Antibody Fv variants against an ATP-binding protein

Target, an ATP-binding protein: MEHTPAVVRDGRETRERTAPDPPPPLVLNYPAGDVVVISGLPGSGKSTLIRRAVPDGVGRIDSQTVRDRWDAGVAGRLLPYAAYRPLVRVAHYLGLLRALRTGRSLVVHDCGVLPWVRGWIAWSVRRGGRGMHLVVLDVPPGTALDGQAARGRTVSRYAFARHRRAVGRLLAAAADGRTRFPVTVLDRGAADRVRAVRFE

Starting Fv, with heavy (HC) and light (LC) chains each numbered sequentially: VH: QVQLVQSGAEVKKPGSSVKVSCKASGYTFTRHALSWVRQAPGQGLEYLGYIQPNIGYANYNDKFKGRVTITADKSTSTAYMELSSLRSEDTAVYYCARNNILSIRNPFAVWGQGTMVTVSS VL: DVVMTQSPLSLPVTLGQPASISCRSSQSLEYTPGLNLLYWFQQRPGQSPRRLIYKASKRDSGVPDRFSGSGSGTDFTLKISRVEAEDVGVYYCMQSYQRPLTFGQGTKLEIK

Predicted starting complex, target first:
């Protein structure tokens, strides 16, 4: 195998002595039955990570999935979203409650604005002898906004600012040791390398 | 009591490599990122990179990415920084430092004693 | 990369007098309103660095209250209300908003 010696010194990876190896994939391992909450700014890549890395046998809780179902149904065809948004929210949390009751391994998509939901999950899993784990996708706000634009979805400036504050408070709480559950923080590079979330 | 104890001073020839260890104690090793910073004699501080010991993810300052490798051993609570293809300008004190979370957002709260690495022919 | 610029680089001060060190970043360090990812470190002669201030204005445990941090966005200040002999050393600002983490050049504080 012949490799070309290419040297890049302007801030890019420089394994110039050998052909570049792809970065090794990351696998996130958790105990069977535990619950993983994935948080981060809108556009930080949460849904992409879940779709790519979470196997089909693991319960997935995502409010956008519930909204898409209602948008495609009778309510969405007849009404603007604002008119049925409370029902989407209720359906989402009922689905989460039902999933938590099953004792199955779960991945929960969370935007970081509802700290009481994280508290509720932590309380529920602790009562069942299970663990909760938090994964925070920590990307710069500009990168998150670019991700939203690339997918053709936007969030109001007010809603994005709310999410920024909530994620900031979450990271601060983790930094101060004020969380009662393990916190893993992934930047964009780490998140892109996650290929599997396993429960064993 | 959080402590970071580093390996001893090293003298190396140009072109060789050095591996500095950082033994952590007094906290849960896998719940905190561990970072590396260097300081050339009479100079300022320069960030090298960090590791998340729980998953083995390391991220590097692109200035050093081709030459620096950061690893961790969870069973011994020890992190390592290896710098290859040493040059005389790599002569510096190398510090490990613990971040307060598994990211860069609360960095360098606790520092090791430093390891002097001298590169000379 | 985010460039961190400190001023002054050398700061001779009379014991008991206040000292002020400025740090400017090449871009805003405000992650959310009120949360600035800016840090101050002290390195006494012959010692490892020690973090004094995190998130622009919060003192770490064990740091005397004569040290204070202020500022937001791109302009930050470390103040020492009354300089003591033990404060001699080099002070660095540093940002954690964006990789790679970058330090200012350092400000050497000396007693006149």
């Amino acid at each position: 195998m012949e490799h070309t010696p290419a040297v890049v010194r302007d801030g890019r990876e420089t394994r110039e002595r050998t052909a570049p190896d792809p970065p090794p994939p990351l696998v996130l391992n958790y105990p069977a039955g535990d619950v993983v909450v994935i948080s981060g700014l809108p556009g930080s890549g949460k849904s992409t990570l879940i779709r790519r890395a979470v196997p089909d046998g693991v319960g997935r809780i995502d409010s956008q999935t519930v909204r898409d179902r209602w948008d495609a149904g009778v309510a969405g065809r007849l009404l603007p979203y604002a008119a049925y948004r409370p029902l989407v929210r209720v359906a989402h949390y009922l689905g989460l409650l039902r999933a938590l009751r099953t004792g199955r391994s779960l991945v929960v998509h969370d935007c970081g604005v509802l700290p009481w939901v994280r508290g509720w999950i932590a309380w529920s899993v602790r009562r069942g002898g299970r663990g909760m784990h938090l994964v925070v996708l920590d990307v710069p706000p500009g990168t998150a906004l670019d991700g939203q634009a690339a997918r053709g979805r936007t969030v109001s400036r007010y809603a994005f600012a709310r999410h920024r504050r909530a994620v900031g408070r979450l990271l601060a709480a983790a930094a101060d040791g004020r969380t009662r559950f393990p916190v893993t923080v992934l930047d964009r590079g780490a998140a892109d390398r996650v290929r599997a979330v396993r429960f064993e | 009591q959080v402590q970071l104890v580093q390996s001893g001073a090293e003298v190396k020839k140009p072109g060789s490599s050095v591996k500095v260890s950082c033994k952590a104690s007094g906290y849960t090793f896998t719940r905190h990122a561990l970072s590396w910073v260097r300081q050339a004699p009479g100079q300022g501080l320069e960030y090298l990179g960090y590791i998340q010991p729980n998953i083995g993810y390391a991220n590097y300052n692109d200035k050093f990415k081709g030459r620096v490798t950061i690893t961790a051993d969870k069973s011994t609570s020890t992190a390592y920084m290896e710098l290859s293809s040493l040059r005389s300008e790599d002569t510096a004190v190398y510090y490990c430092a613990r971040n307060n979370i598994l990211s860069i957002r609360n960095p360098f709260a606790v520092w090791g004693q430093g390891t002097m690495v001298t590169v000379s022919s | 990369d985010v460039v961190m610029t400190q001023s002054p680089l050398s700061l001779p001060v009379t014991l008991g007098q206040p000292a002020s060190i400025s740090c400017r970043s090449s871009q805003s360090l405000e992650y959310t309103p009120g949360l600035n990812l800016l840090y101050w470190f002290q390195q006494r002669p012959g010692q490892s660095p020690r973090r004094l201030i995190y998130k622009a204005s919060k003192r770490d445990s064990g740091v005397p209250d004569r040290f204070s941090g202020s500022g937001s966005g791109t302009d930050f200040t470390l103040k020492i209300s009354r300089v003591e002999a033990e404060d001699v050393g080099v002070y660095y600002c540093m940002q954690s908003y964006q990789r790679p983490l970058t330090f200012g050049q350092g400000t050497k504080l000396e007693i006149k």

All structures and outcomes described here are computed predictions, and none comes from an experiment.

1. The first variant combines HC L102I with LC Y31R. HC L102 rests against target T184, while LC Y31 lies against target P141, G168 and L171 and hydrogen-bonds to D138 and, through its backbone, to R164. The variant ranks lower, leaving the starting design as the incumbent. No reliable complex is obtained. Loss of the aromatic ring is a plausible cause, but the two mutations are not separated here.

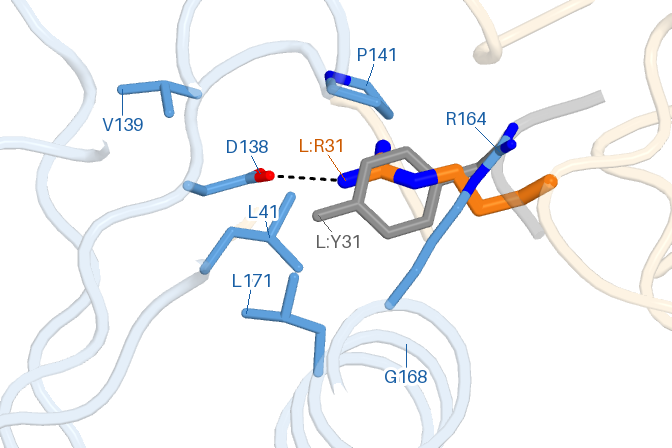
LC Y31R near target D138, P141, R164, G168 and L171, with the old side chain gray, the new one orange and target residues blue. Only one of the repeated predictions is pictured each time, with dashes for its possible hydrogen bonds; the text counts only contacts that most of the models share.

2. LC Y31S changes the same tyrosine alone, removing the ring that spans target P141, G168 and L171. The calculation disfavors it. Again the Fv cannot be placed with confidence. Serine keeps a hydroxyl, but is probably too short to reach target D138 or cover the neighboring nonpolar surface.

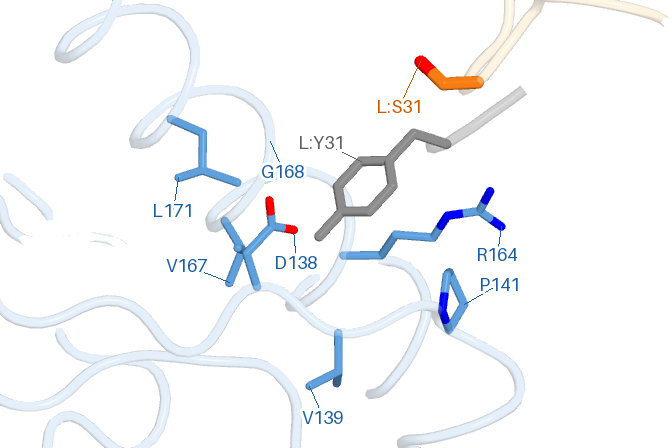
LC Y31S near target D138, P141, G168 and L171.

3. HC N100Y alters a residue that only grazes target A174 and A175, and LC Y31P replaces the tyrosine lying on target P141, G168 and L171. The pair ranks worse than the incumbent and yields no dependable structure. Proline lacks both an aromatic face and a backbone NH, which may matter here, although the added bulk at HC 100 could also contribute.

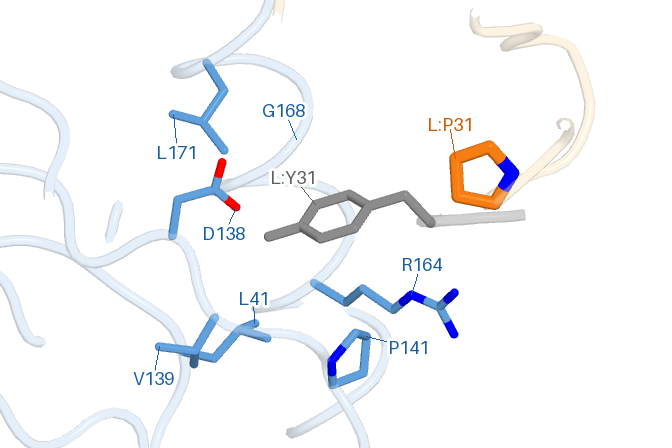
LC Y31P near target D138, P141, R164 and L171.

4. LC T32S removes a methyl group from a CDR-L1 residue that contacts R164 and R165 on a target helix. The mutation is predicted to be beneficial, and this variant becomes the incumbent. Serine keeps only the contact with R164. A smaller, unbranched residue may sit more easily against the helix, but the contacts alone do not explain the gain.

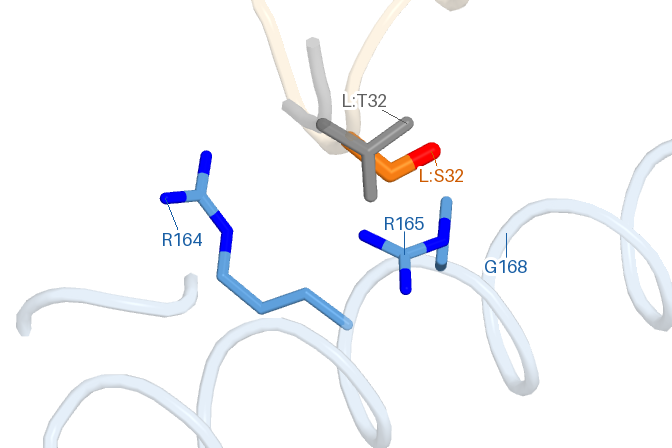
LC T32S beside target R164, R165 and G168.

5. HC Y57H changes a CDR-H2 tyrosine that touches target L26, D187, G189, A190 and R193 and hydrogen-bonds to D187. This variant ranks lower and is set aside. Histidine hydrogen-bonds to D187 and R193 and still lies against A190 and R193, but no longer meets L26 or G189. The Fv also shifts, rearranging contacts in CDR-H3 and CDR-L1. The added polar bond apparently cannot replace the coverage of the larger ring.

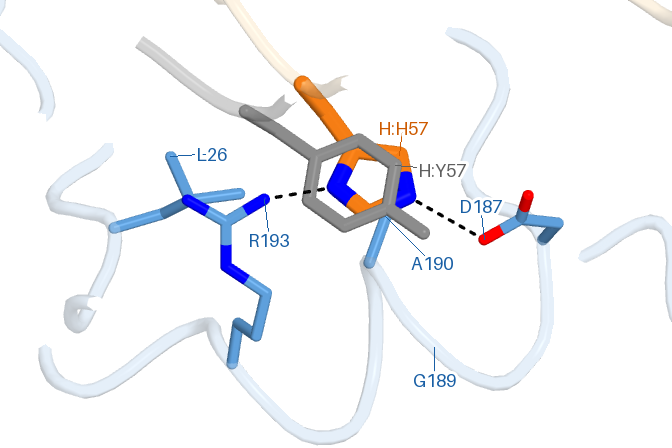
HC Y57H among target L26, D187, G189, A190 and R193.

6. HC R31K exchanges one basic residue for another in CDR-H1, where arginine just brushes target F181 and P182. The mutation is predicted to be neutral, so the incumbent stands. Lysine makes no persistent contact, consistent with a peripheral position that contributes little.

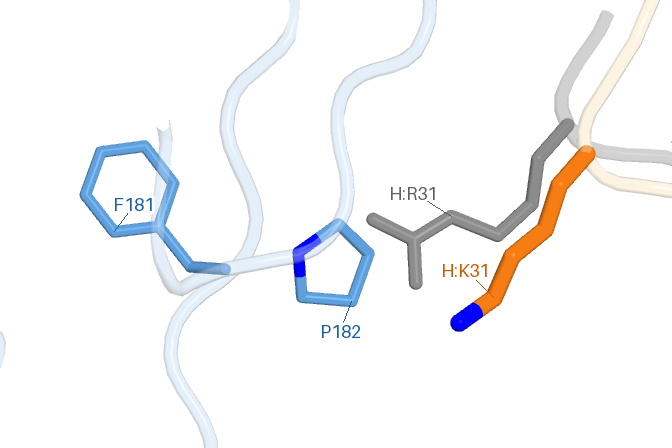
HC R31K near target F181 and P182.

7. HC L102N puts an amide in place of the CDR-H3 leucine that rests on T184 in a target strand. The variant ranks higher and takes over as the incumbent. Asparagine makes only a glancing contact with target V185, so added packing does not account for the result. A polar group may simply suit a partly exposed position better.

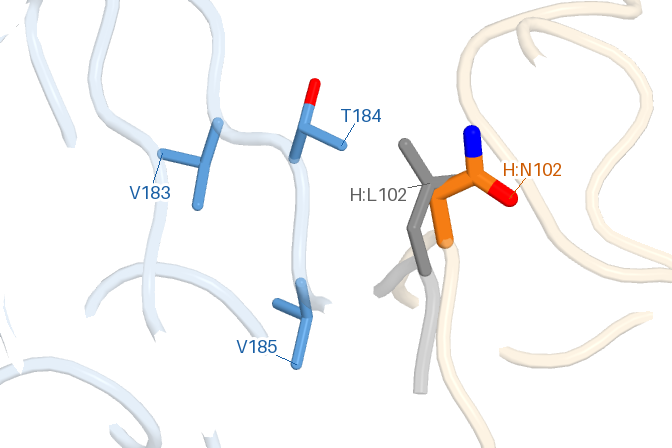
HC L102N beside target V183, T184 and V185.

8. HC Y50R and HC Q52L alter two CDR-H2 residues, which hydrogen-bond to target D187 and to the backbone of target V185, respectively. Together they rank far worse, and no trustworthy complex emerges. Leucine's side chain cannot satisfy a backbone polar group, and arginine may fit poorly despite a charge complementary to D187. Either could be responsible.

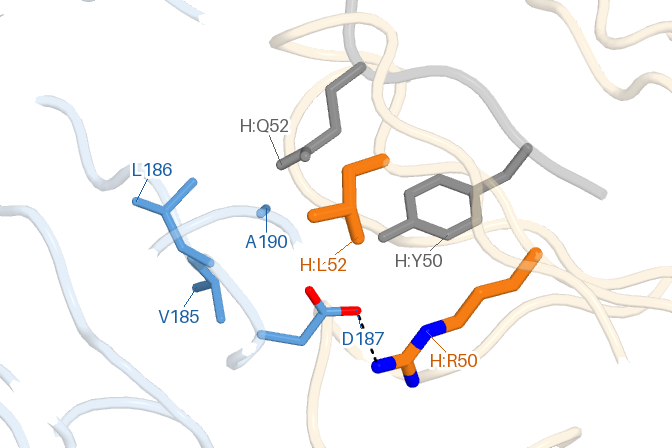
HC Y50R and HC Q52L near target V185, L186, D187 and A190.

9. HC F29L is paired with HC I101G. The phenylalanine has no lasting target contact, whereas the isoleucine sits against target A174, A175 and V185. The variant ranks about level with the incumbent and is not carried forward. HC L29 stays off the target, and HC G101 only skims A175. As the Fv shifts, HC N106 gains a hydrogen bond to target D176 and HC N54 loses one to target T184. The rearrangement may offset the lost nonpolar contact.

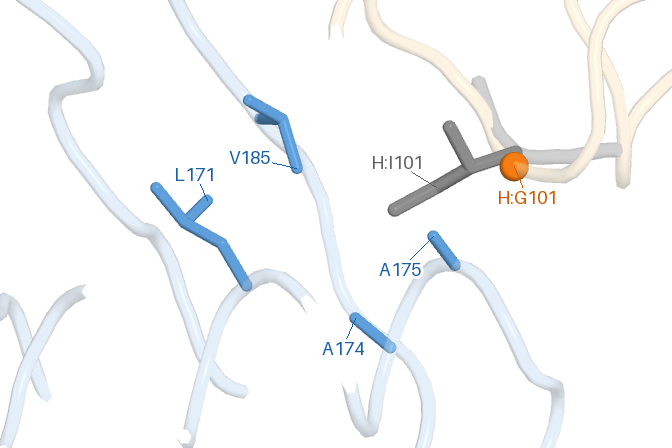
HC I101G near target L171, A174, A175 and V185.

10. LC S32R and LC L35V change residues that touch target R164 and G168, respectively. The combination is predicted to be deleterious. LC R32 now meets G168, while LC V35 loses steady contact. LC Y31 regains a hydrogen bond to target D138 but leaves P141, and the bonds from HC Y50 to target D187 and from the LC E30 backbone to target R164 disappear. A long cation beside an arginine-rich helix, a shorter reach at LC 35, or both may unsettle the loop.

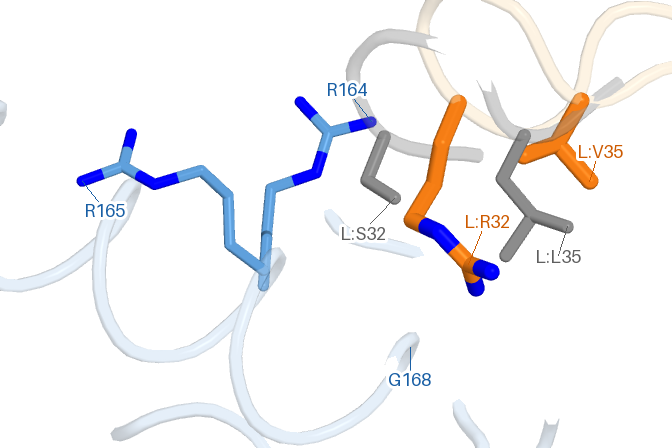
LC S32R and LC L35V beside target R164, R165 and G168.

11. HC S103G comes with LC Y31V. In the incumbent, the serine touches target V185, and the tyrosine covers target P141, V167, G168 and L171 while its backbone bonds to R164. The calculation strongly disfavors this variant. Glycine makes no stable contact, and valine retains only P141. In the shifted complex HC I101 reaches target L171, but HC N54 and HC Y57 lose their hydrogen bonds and HC N106 leaves target A175. The result fits a need for a large ring at LC 31, though the glycine may share the blame.

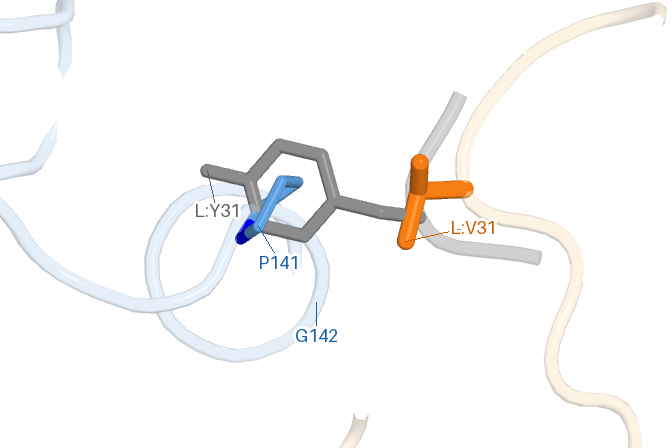
LC Y31V near target P141 and G142, with the old binder laid onto the new pose.

12. HC Y57R replaces the ring that bonds to target D187 and contacts L26, G189, A190 and R193. It ranks far lower, with no binding geometry reliably predicted. Arginine could in principle pair with D187, but it probably loses the ring's fit and brings positive charge close to target R193.

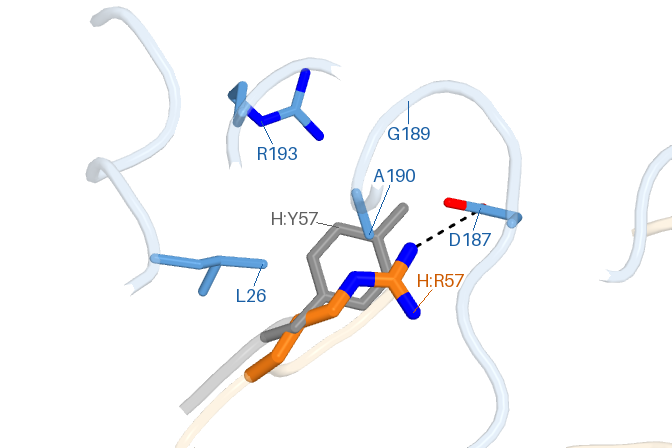
HC Y57R among target L26, D187, G189, A190 and R193.

13. HC R31K returns, now with HC A58Q. The arginine has no regular target contact in this incumbent, and the alanine lies at the fringe of target R193. The pair is favored by the calculation, and both mutations enter the incumbent. Lysine remains off the target, glutamine still only grazes R193, and HC N54 loses its bond to target T184. The earlier neutrality of HC R31K points tentatively to the glutamine, but the contacts offer no explanation.

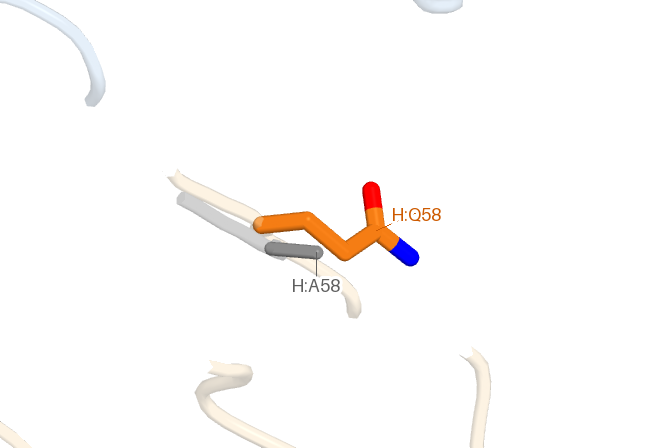
HC A58Q, with no target residue close enough to be drawn.

14. HC G56W and LC P33W introduce two tryptophans, where glycine lightly touches target L26 and proline rests on target R165. The variant ranks much worse. HC W56 makes only marginal contact with target L26 and R193, and LC W33 finds no steady partner. The large rings thus add little packing, and they replace residues whose unusual backbone preferences may shape their loops.

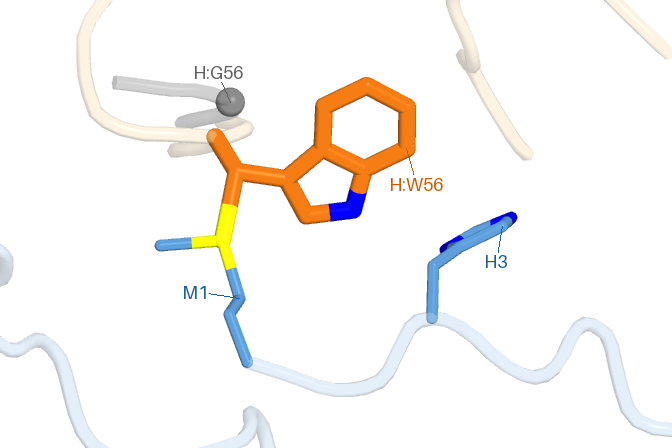
HC G56W with target M1 and H3.

15. HC N106G removes a side chain that lies against target A175, and LC R99S removes one that forms a salt bridge with target D187. The pair is predicted to be strongly deleterious, and the modelled complex is too uncertain to interpret. Loss of the charge pair is a likely cost, but it cannot be separated from the change in CDR-H3.

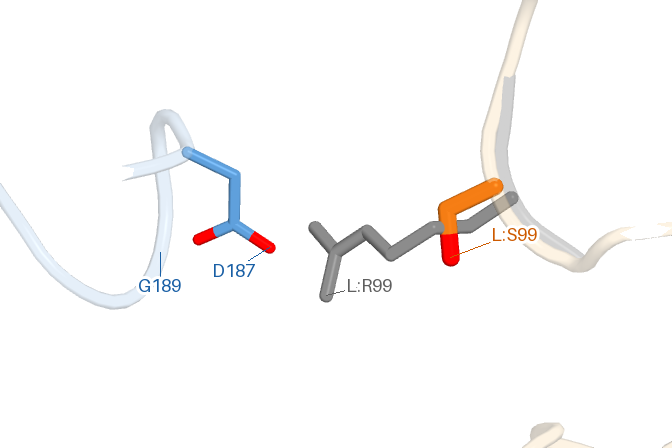
LC R99S near target D187 and G189, with the variant laid onto the earlier design's pose.

16. LC L35I and LC L37Y replace two CDR-L1 leucines, the first touching target G168 and the second lacking a consistent contact. This variant ranks better and becomes the incumbent. Isoleucine contacts both G168 and A172 of the target, and tyrosine just reaches L171 and A172. Elsewhere, HC Y50 loses its bond to target D187 and HC I101 leaves target V185. Broader coverage of the helix may outweigh those losses, although neither mutation is tested alone.

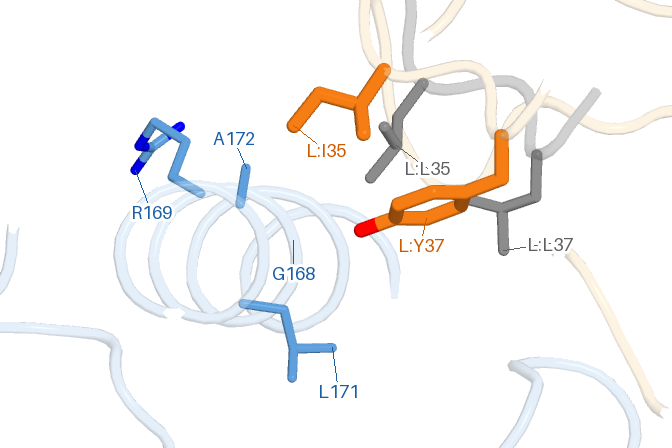
LC L35I and LC L37Y beside target G168, R169, L171 and A172.

Variant 16 is the best of the series and ranks far higher than the start, with a confidently predicted interface. It carries HC R31K, A58Q and L102N together with LC T32S, L35I and L37Y.

Final Fv: VH: QVQLVQSGAEVKKPGSSVKVSCKASGYTFTKHALSWVRQAPGQGLEYLGYIQPNIGYQNYNDKFKGRVTITADKSTSTAYMELSSLRSEDTAVYYCARNNINSIRNPFAVWGQGTMVTVSS VL: DVVMTQSPLSLPVTLGQPASISCRSSQSLEYSPGINYLYWFQQRPGQSPRRLIYKASKRDSGVPDRFSGSGSGTDFTLKISRVEAEDVGVYYCMQSYQRPLTFGQGTKLEIK

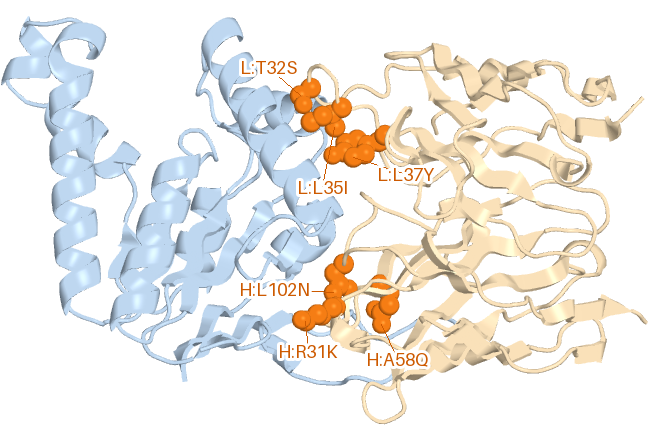
The whole final complex, with the target pale blue, the binder pale orange and side chains that differ from the start as orange spheres.

Against this target, the predictions favor an interface built on two tyrosines: LC Y31 over target P141, G168 and L171, and HC Y57 across target L26, D187, G189, A190 and R193. Every variant that replaces either ranks lower. Along the target helix from R164 to A172, the preferred combination is a small serine at LC 32, proline at LC 33, isoleucine at LC 35 and tyrosine at LC 37. In CDR-H3, HC I101, S103 and N106 contact target A174, A175 and V185, though the isoleucine appears replaceable, and asparagine is preferred to leucine at HC 102.

The favored design also gives the target's polar groups partners. HC Q52 and HC N106 hydrogen-bond to the target backbone at V185 and A175, respectively. Modelled salt bridges join HC R105 to target D138, LC R99 to target D187, and LC K55 and K58 to target D176, although both lysines also lie near the like charge of target R178. The predictions argue against shrinking either anchoring tyrosine or placing arginine at HC 57. On the weaker evidence of paired mutations, they also disfavor arginine at LC 31 or 32, tryptophan at HC 56 and LC 33, and removal of the polar partners of target V185 and D187.